Substitutions in a minibinder against a DUF2237 domain-containing protein

The target was a DUF2237 domain-containing protein from a Betaproteobacteria bacterium.

Target sequence: MVCIQATAEFLEFSKSRGNDLSTPVDDFGFPGLKPGDRWCLCALRWKEALEAGHAPRVVLTSTHEAVLNYVNLSDLKPYALDLS

Starting minibinder: QSAESVEEFFELIIDLMDEGKIDDPVQFAIRYKGLASDEDPEEIKQSKEIGKYIMEKFDITKEEFKELMKQFIKSQQEFVNGFGKRKISLENL

All structures and binding outcomes here were predicted by computation, and none was tested experimentally.

Round 1. The substitutions p.Ile88Glu/p.Leu93Glu changed the binder's tail, where Ile88 lay against target Leu60, Thr63, Glu65 and Leu68, and Leu93 against Leu73 and Leu83. With them introduced, predicted affinity fell sharply. Neither glutamate held a contact, and the binder shifted position. This leucine-rich surface probably could not compensate for stripping water from charged groups.

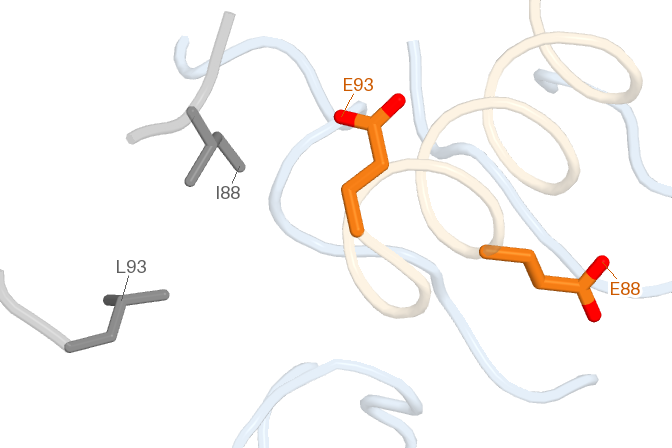
The p.Ile88Glu/p.Leu93Glu sites, with the old binder overlaid on the new pose, old side chains gray, new ones orange and no target residue (blue in other close-ups) near enough to draw. Here and below, any dashes link polar atoms that lie close in one sampled model; some don't hold up in repeat predictions, and the text doesn't count them.

Round 2. In p.Gln27Thr/p.Ile73Phe, Gln27 of binder helix 2 had touched target Asn19 and hydrogen-bonded to the Asp20 backbone, while Ile73 of helix 4 had met target Phe28, Phe30 and Trp39. The pair weakened predicted binding. Phe73 found no additional partners, and Thr27 bonded to Asn19 instead, perhaps too short to reach Asp20.

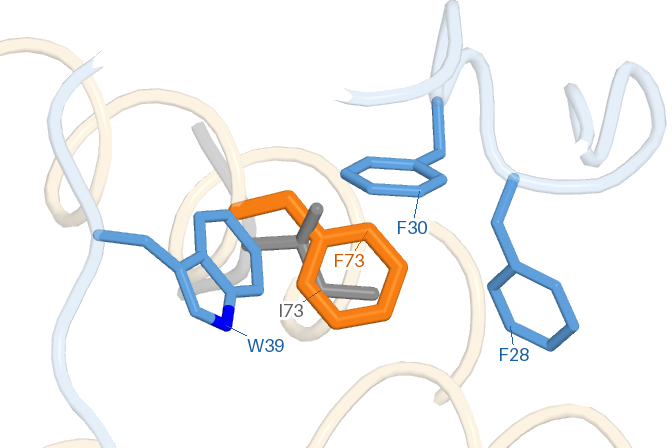
Binder p.Ile73Phe beside target Phe28, Phe30 and Trp39.

Round 3. Next came p.Lys33Pro/p.Leu93Phe. Lys33, in helix 2, had rested on target Phe28, and Leu93 on target Leu73 and Leu83. The model showed a loss in affinity relative to the running best. Phe93 added target Lys77, but Pro33 left Phe28 and binder Asp24 lost Asn19 and Trp39. Proline, lacking a backbone NH, may have disturbed the helix.

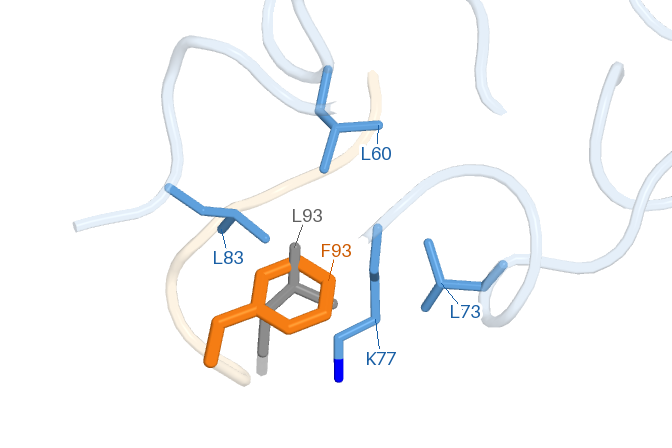
Binder p.Leu93Phe with target Leu60, Leu73, Lys77 and Leu83.

Round 4. The pair p.Gln27Asn/p.Gln77Phe replaced the partner of target Asn19 and Asp20, and a helix 4 glutamine lying on target Phe30, Pro31 and Trp39. This binder was predicted to bind more loosely. Phe77 additionally reached target Leu33, while Asn27 bonded only to Asn19. Both shorter residues at 27 had now lost the Asp20 bond, suggesting that length mattered.

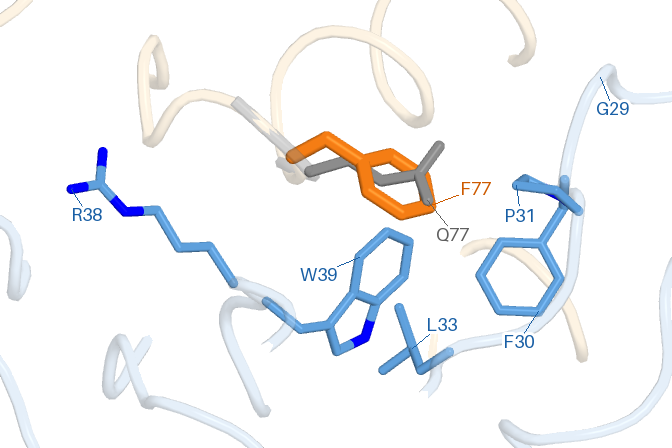
Binder p.Gln77Phe with target Phe30, Pro31, Leu33 and Trp39.

Round 5. In p.Gln77Arg/p.Phe79Gly, the same glutamine changed along with loop residue Phe79, which sat among target Cys3, Arg38, Trp39, Cys40, Val59 and Ser62. Following this, modelled binding was reduced. Arg77 still met target Phe30, Pro31 and Trp39, but Gly79 held nothing. Emptying that pocket was the likelier cost.

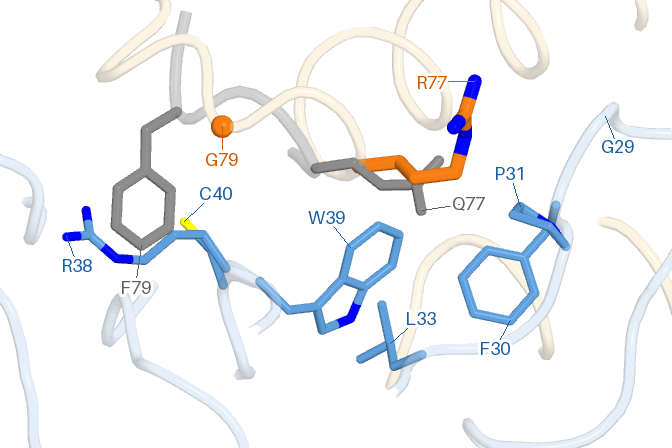
Binder p.Gln77Arg/p.Phe79Gly near target Phe30, Pro31, Arg38, Trp39 and Cys40.

Round 6. The substitutions p.Phe79Gly/p.Lys87Leu removed the same ring and a tail lysine that touched target Thr61 and Ser62. With them introduced, predicted affinity fell. Gly79 again made no lasting contact, and Leu87 moved to target Thr63 and His64, which apparently could not make up for the missing ring.

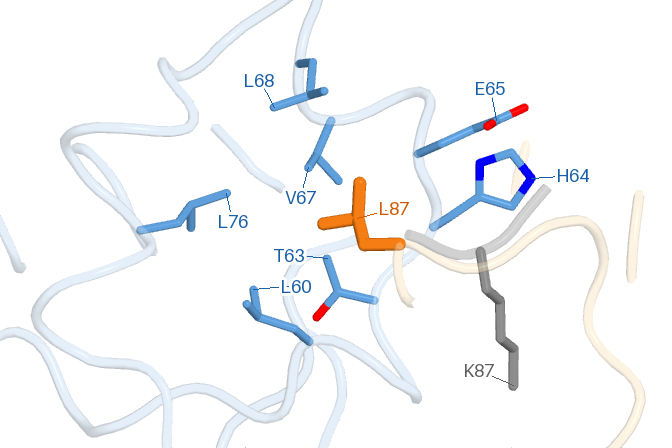
Binder p.Lys87Leu near target Leu60, Thr63, His64 and Glu65.

Round 7. Both changes in p.Asp24Glu/p.Lys70Arg preserved charge. Loop residue Asp24 had touched target Asn19 and hydrogen-bonded to Trp39, and Lys70 of helix 4 had leaned on target Phe28. The pair weakened computed binding. Glu24 and Arg70 added bonds to the backbones of target Cys42 and Asp27, respectively, but binder Ile14 and Asp18 lost His64, and Pro25 lost Trp39. The longer side chains may have unsettled other contacts.

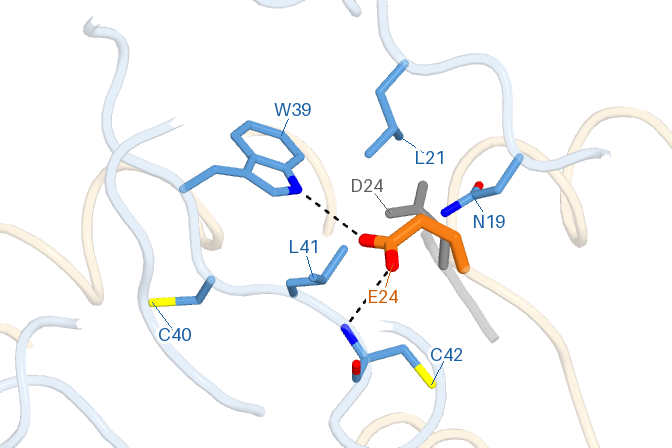
Binder p.Asp24Glu with target Asn19, Leu21, Trp39 and Cys42.

Round 8. In p.Met17Arg/p.Gln76Ala, Met17 of helix 1 had touched target Met1 and Cys42. Gln76 of helix 4 had met target Met1, Trp39 and Cys40, hydrogen-bonding to the Cys40 backbone. The model showed a large loss in affinity. Ala76 retained only Trp39, while Arg17 bonded to the Cys40 backbone and left Cys42. Lost packing and a charge among nonpolar residues could both have contributed.

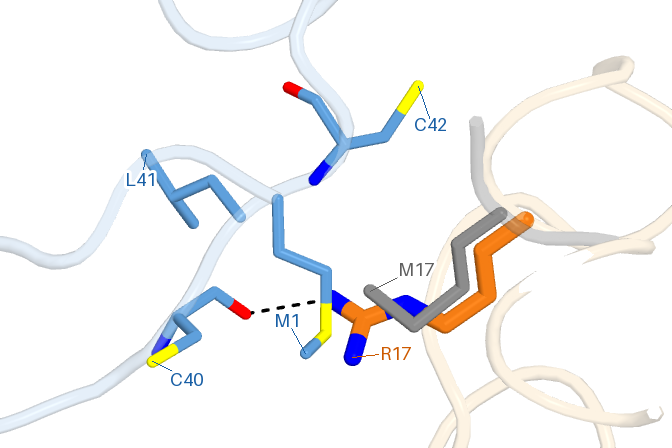
Binder p.Met17Arg with target Met1, Cys40, Leu41 and Cys42.

Round 9. The pair p.Asp23Thr/p.Arg86Gln altered two loop charges. Asp23 had formed a salt bridge with target Arg45, and Arg86 had hydrogen-bonded to target His64 and lain along Glu65. This binder was expected to bind more loosely. Thr23 only grazed Cys42 and Arg45, and Gln86 kept just a backbone bond to Glu65. Either lost polar pairing could explain the decline.

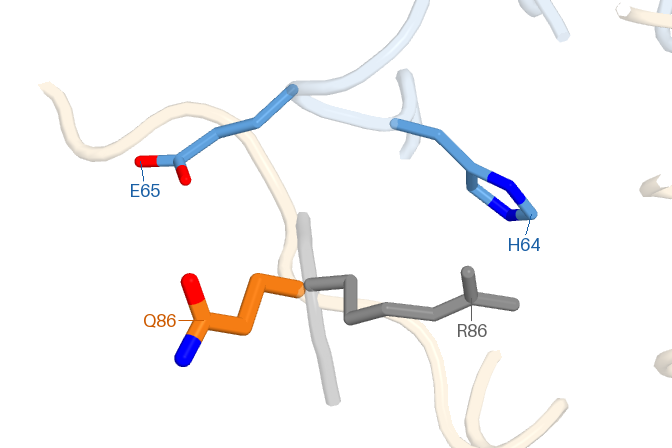
Binder p.Arg86Gln beside target His64 and Glu65.

Round 10. In p.Ile73Lys/p.Arg86Gln, the same arginine changed together with the isoleucine facing target Phe28, Phe30 and Trp39. Following this, predicted binding was reduced. Lys73 kept those neighbours and bonded to the target Gly29 backbone. As in round 9, Gln86 and binder Asp18 both lost their hydrogen bonds to target His64, suggesting that Arg86 helped organize that site.

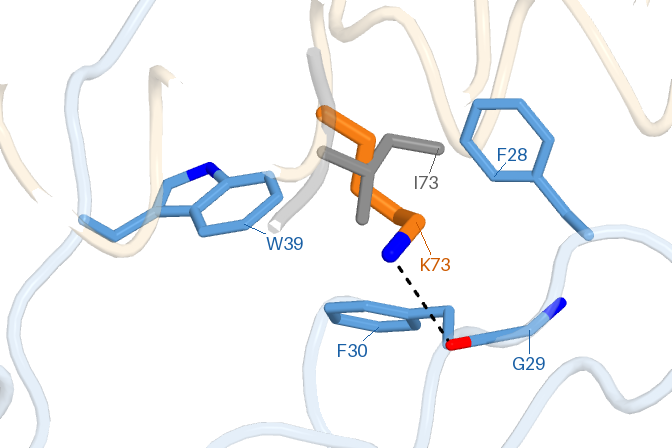
Binder p.Ile73Lys with target Phe28, Gly29, Phe30 and Trp39.

Round 11. The substitutions p.Ile73Leu/p.Gln77Val changed two helix 4 residues that shared target Phe30 and Trp39. With them introduced, predicted affinity fell steeply. Val77 kept the glutamine's partners, but Leu73 lost Phe30, and binder Asp24 and Pro25 lost Trp39. This aromatic patch seemed to require a particular shape as well as hydrophobicity.

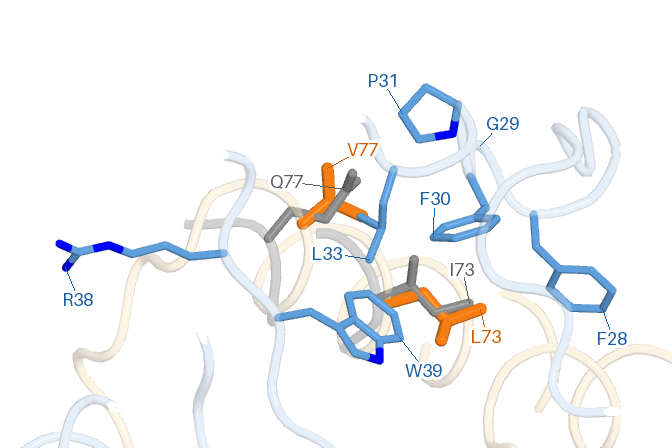
Binder p.Ile73Leu/p.Gln77Val with target Phe28, Phe30, Pro31 and Trp39.

Round 12. The pair p.Phe79Val/p.Lys87Tyr revisited the ring in the target's Cys3 and Trp39 pocket and the lysine beside target Thr61 and Ser62. It weakened modelled binding. Tyr87 added Thr63 and a hydrogen bond to His64, but Val79 reached only Arg38. Valine was probably too small for the pocket.

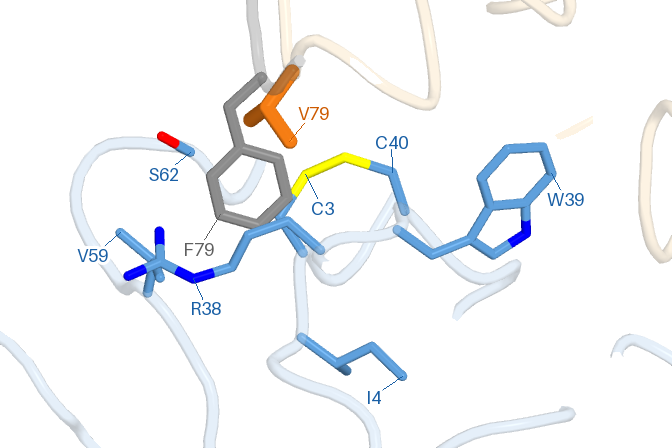
Binder p.Phe79Val with target Cys3, Arg38, Trp39, Cys40, Val59 and Ser62.

Round 13. In p.Gly20Asn/p.Phe79His, the pocket phenylalanine changed along with a loop glycine that had no regular target contact. The model showed a gain in affinity, and this became the running best. Asn20 touched target Leu44 and hydrogen-bonded to the Ala43 and Leu44 backbones. His79 held no consistent contact here, so the new bonds offered the more visible explanation, although neither substitution was tested alone.

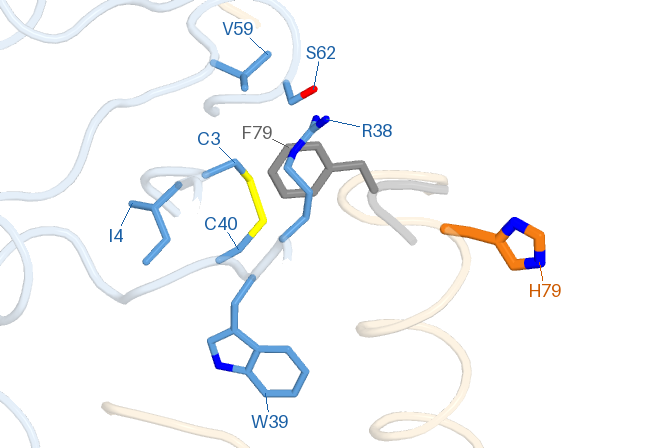
Binder p.Phe79His with target Cys3, Ile4, Arg38, Trp39, Cys40 and Ser62.

Round 14. On this new background came p.Asp23Met/p.Ile88Asn. Asp23 had paired with target Arg45, while Ile88 had touched target Leu60, Leu68 and Leu73 and formed a backbone bond with Thr63. This binder was predicted to bind far more loosely. Met23 could form no salt bridge, Asn88 left the leucines for His64 and Glu65, and the binder repositioned. As in round 1, a polar residue at 88 seemed unable to anchor the tail.

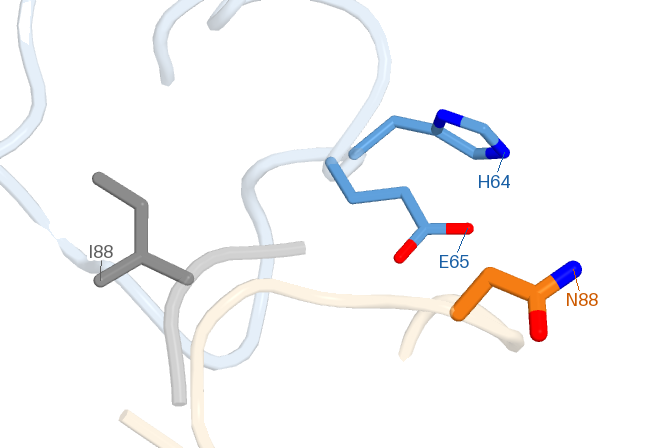
Binder p.Ile88Asn near target His64 and Glu65, with the old binder overlaid on the new pose.

Round 15. In p.Glu19Arg/p.Lys66Ile, Glu19 of helix 1 had only brushed target Tyr70, and Lys66 of helix 4 had met target Asp27 and Phe28. Following this, computed binding was greatly reduced. Arg19 remained peripheral, Ile66 kept only Phe28, and binder Asp18 lost its bonds to target Met1 and His64. Removing a positive charge near Asp27, or reversing one beside binder Asp18, might have been responsible.

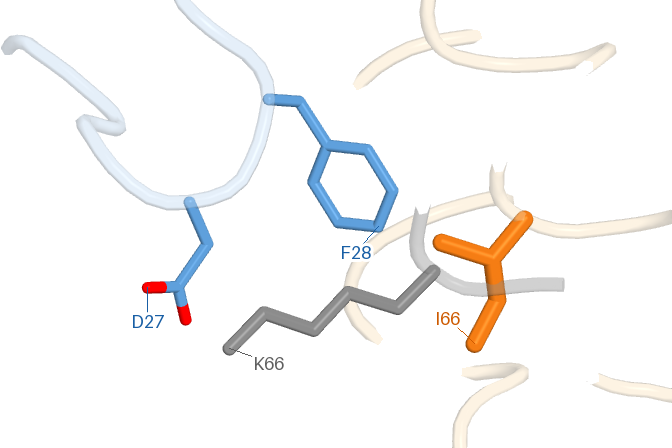
Binder p.Lys66Ile beside target Asp27 and Phe28.

Round 16. The pair p.Asp18Asn/p.Gln76Asn changed two hydrogen-bonding residues. Asp18 of helix 1 had bonded to target His64 and the Met1 backbone, and Gln76 to the target Cys40 backbone. With them introduced, predicted affinity rose, giving a new running best. The asparagines kept these bonds, Asn18 added a backbone bond to target Tyr70, and Asn76 fitted against Cys40. Binder Asn20 traded its bond to Leu44 for one to Tyr70, Asp24 regained packing with Asn19 and Trp39, and His79 now occupied the pocket. Compact neutral amides may have let the interface settle more closely, though their separate contributions were unknown.

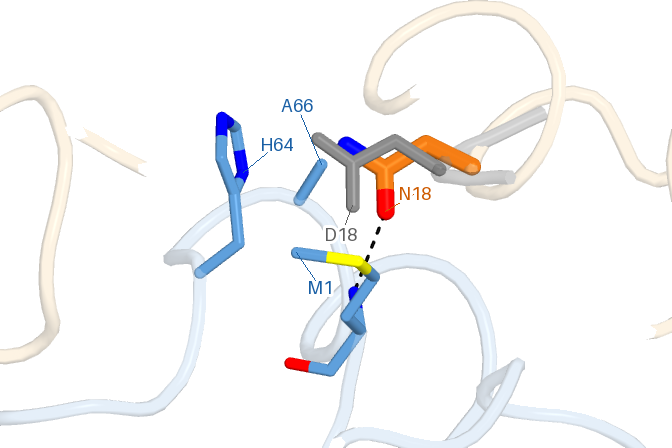
Binder p.Asp18Asn with target Met1, His64 and Ala66.

Round 17. In p.Val6Lys/p.Ile88Leu, Val6 of helix 1 had no regular target contact, and Ile88 had touched target Leu60, Thr63 and Leu68. The pair greatly weakened predicted binding. Lys6 stayed off the target, Leu88 kept its partners and added Glu65, and binder His79 and Lys87 lost bonds to target Ser62. These changes hardly explained so large a drop.

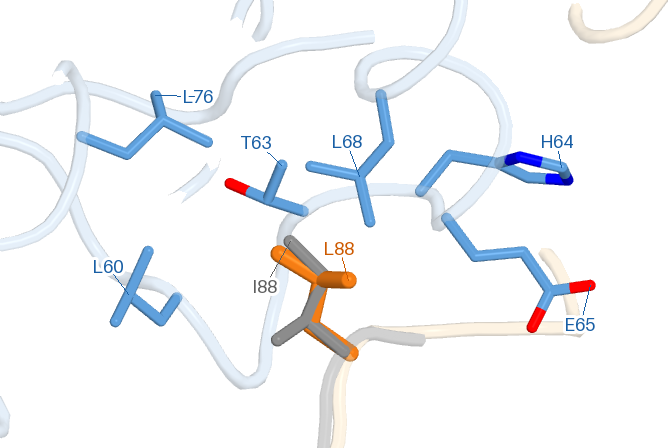
Binder p.Ile88Leu with target Leu60, Thr63, Glu65 and Leu68.

Round 18. The pair p.Lys66His/p.Ile88Leu changed the same isoleucine and the lysine beside target Asp27 and Phe28. The model showed approximate parity in affinity, and the running best was retained. His66 kept both partners and bonded to the Asp27 backbone, while Leu88 sat as in round 17. Leucine therefore seemed tolerable, hinting that Lys6 had caused the earlier loss, perhaps through the binder's own fold.

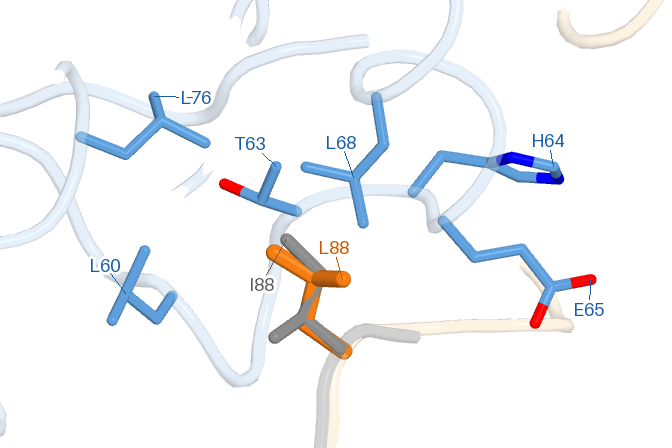
Binder p.Ile88Leu near target Leu60, Thr63, His64 and Leu68.

The best design overall came from round 16. It carried p.Asp18Asn/p.Gly20Asn/p.Gln76Asn/p.Phe79His, had a confidently modelled interface and was predicted to bind better than the starting design.

Final minibinder: QSAESVEEFFELIIDLMNENKIDDPVQFAIRYKGLASDEDPEEIKQSKEIGKYIMEKFDITKEEFKELMKQFIKSNQEHVNGFGKRKISLENL

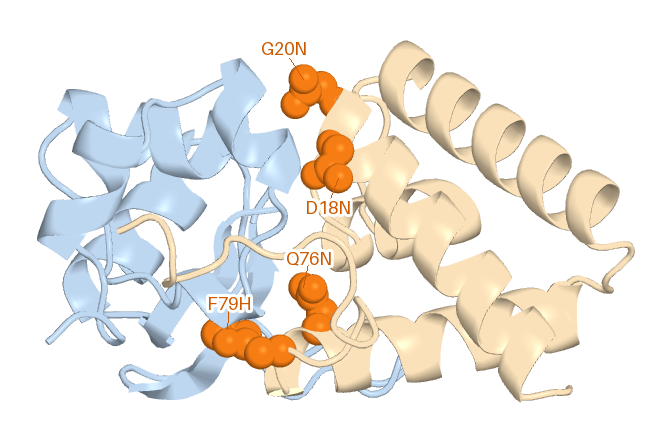
The final complex, with the target pale blue, the binder pale orange and side chains differing from the start as orange spheres.

For this target, the predictions favored two hydrophobic anchors. Binder Val26, Ile73 and Gln77 covered the aromatic patch of target Phe28, Phe30 and Trp39, while nonpolar residues at 88, 90 and 93 held the tail against the target's leucines. Position 79 was best served by a ring. In the final model, His79 filled the pocket and hydrogen-bonded to target Ser62 and the Ile4 and Trp39 backbones.

Around these anchors, the models favored well-placed polar groups: asparagines at binder 18, 20 and 76 for target Met1, His64, Tyr70 and Cys40, Asp23 for target Arg45, Gln27 for the Asp20 backbone, Arg86 for His64 and Glu65, and lysine or histidine at 66 for Asp27. They argued against polar residues at 88, glycine or valine at 79, alanine at 76, proline in helix 2 and reshaping Ile73. Because every substitution came in a pair, these preferences remained inferences.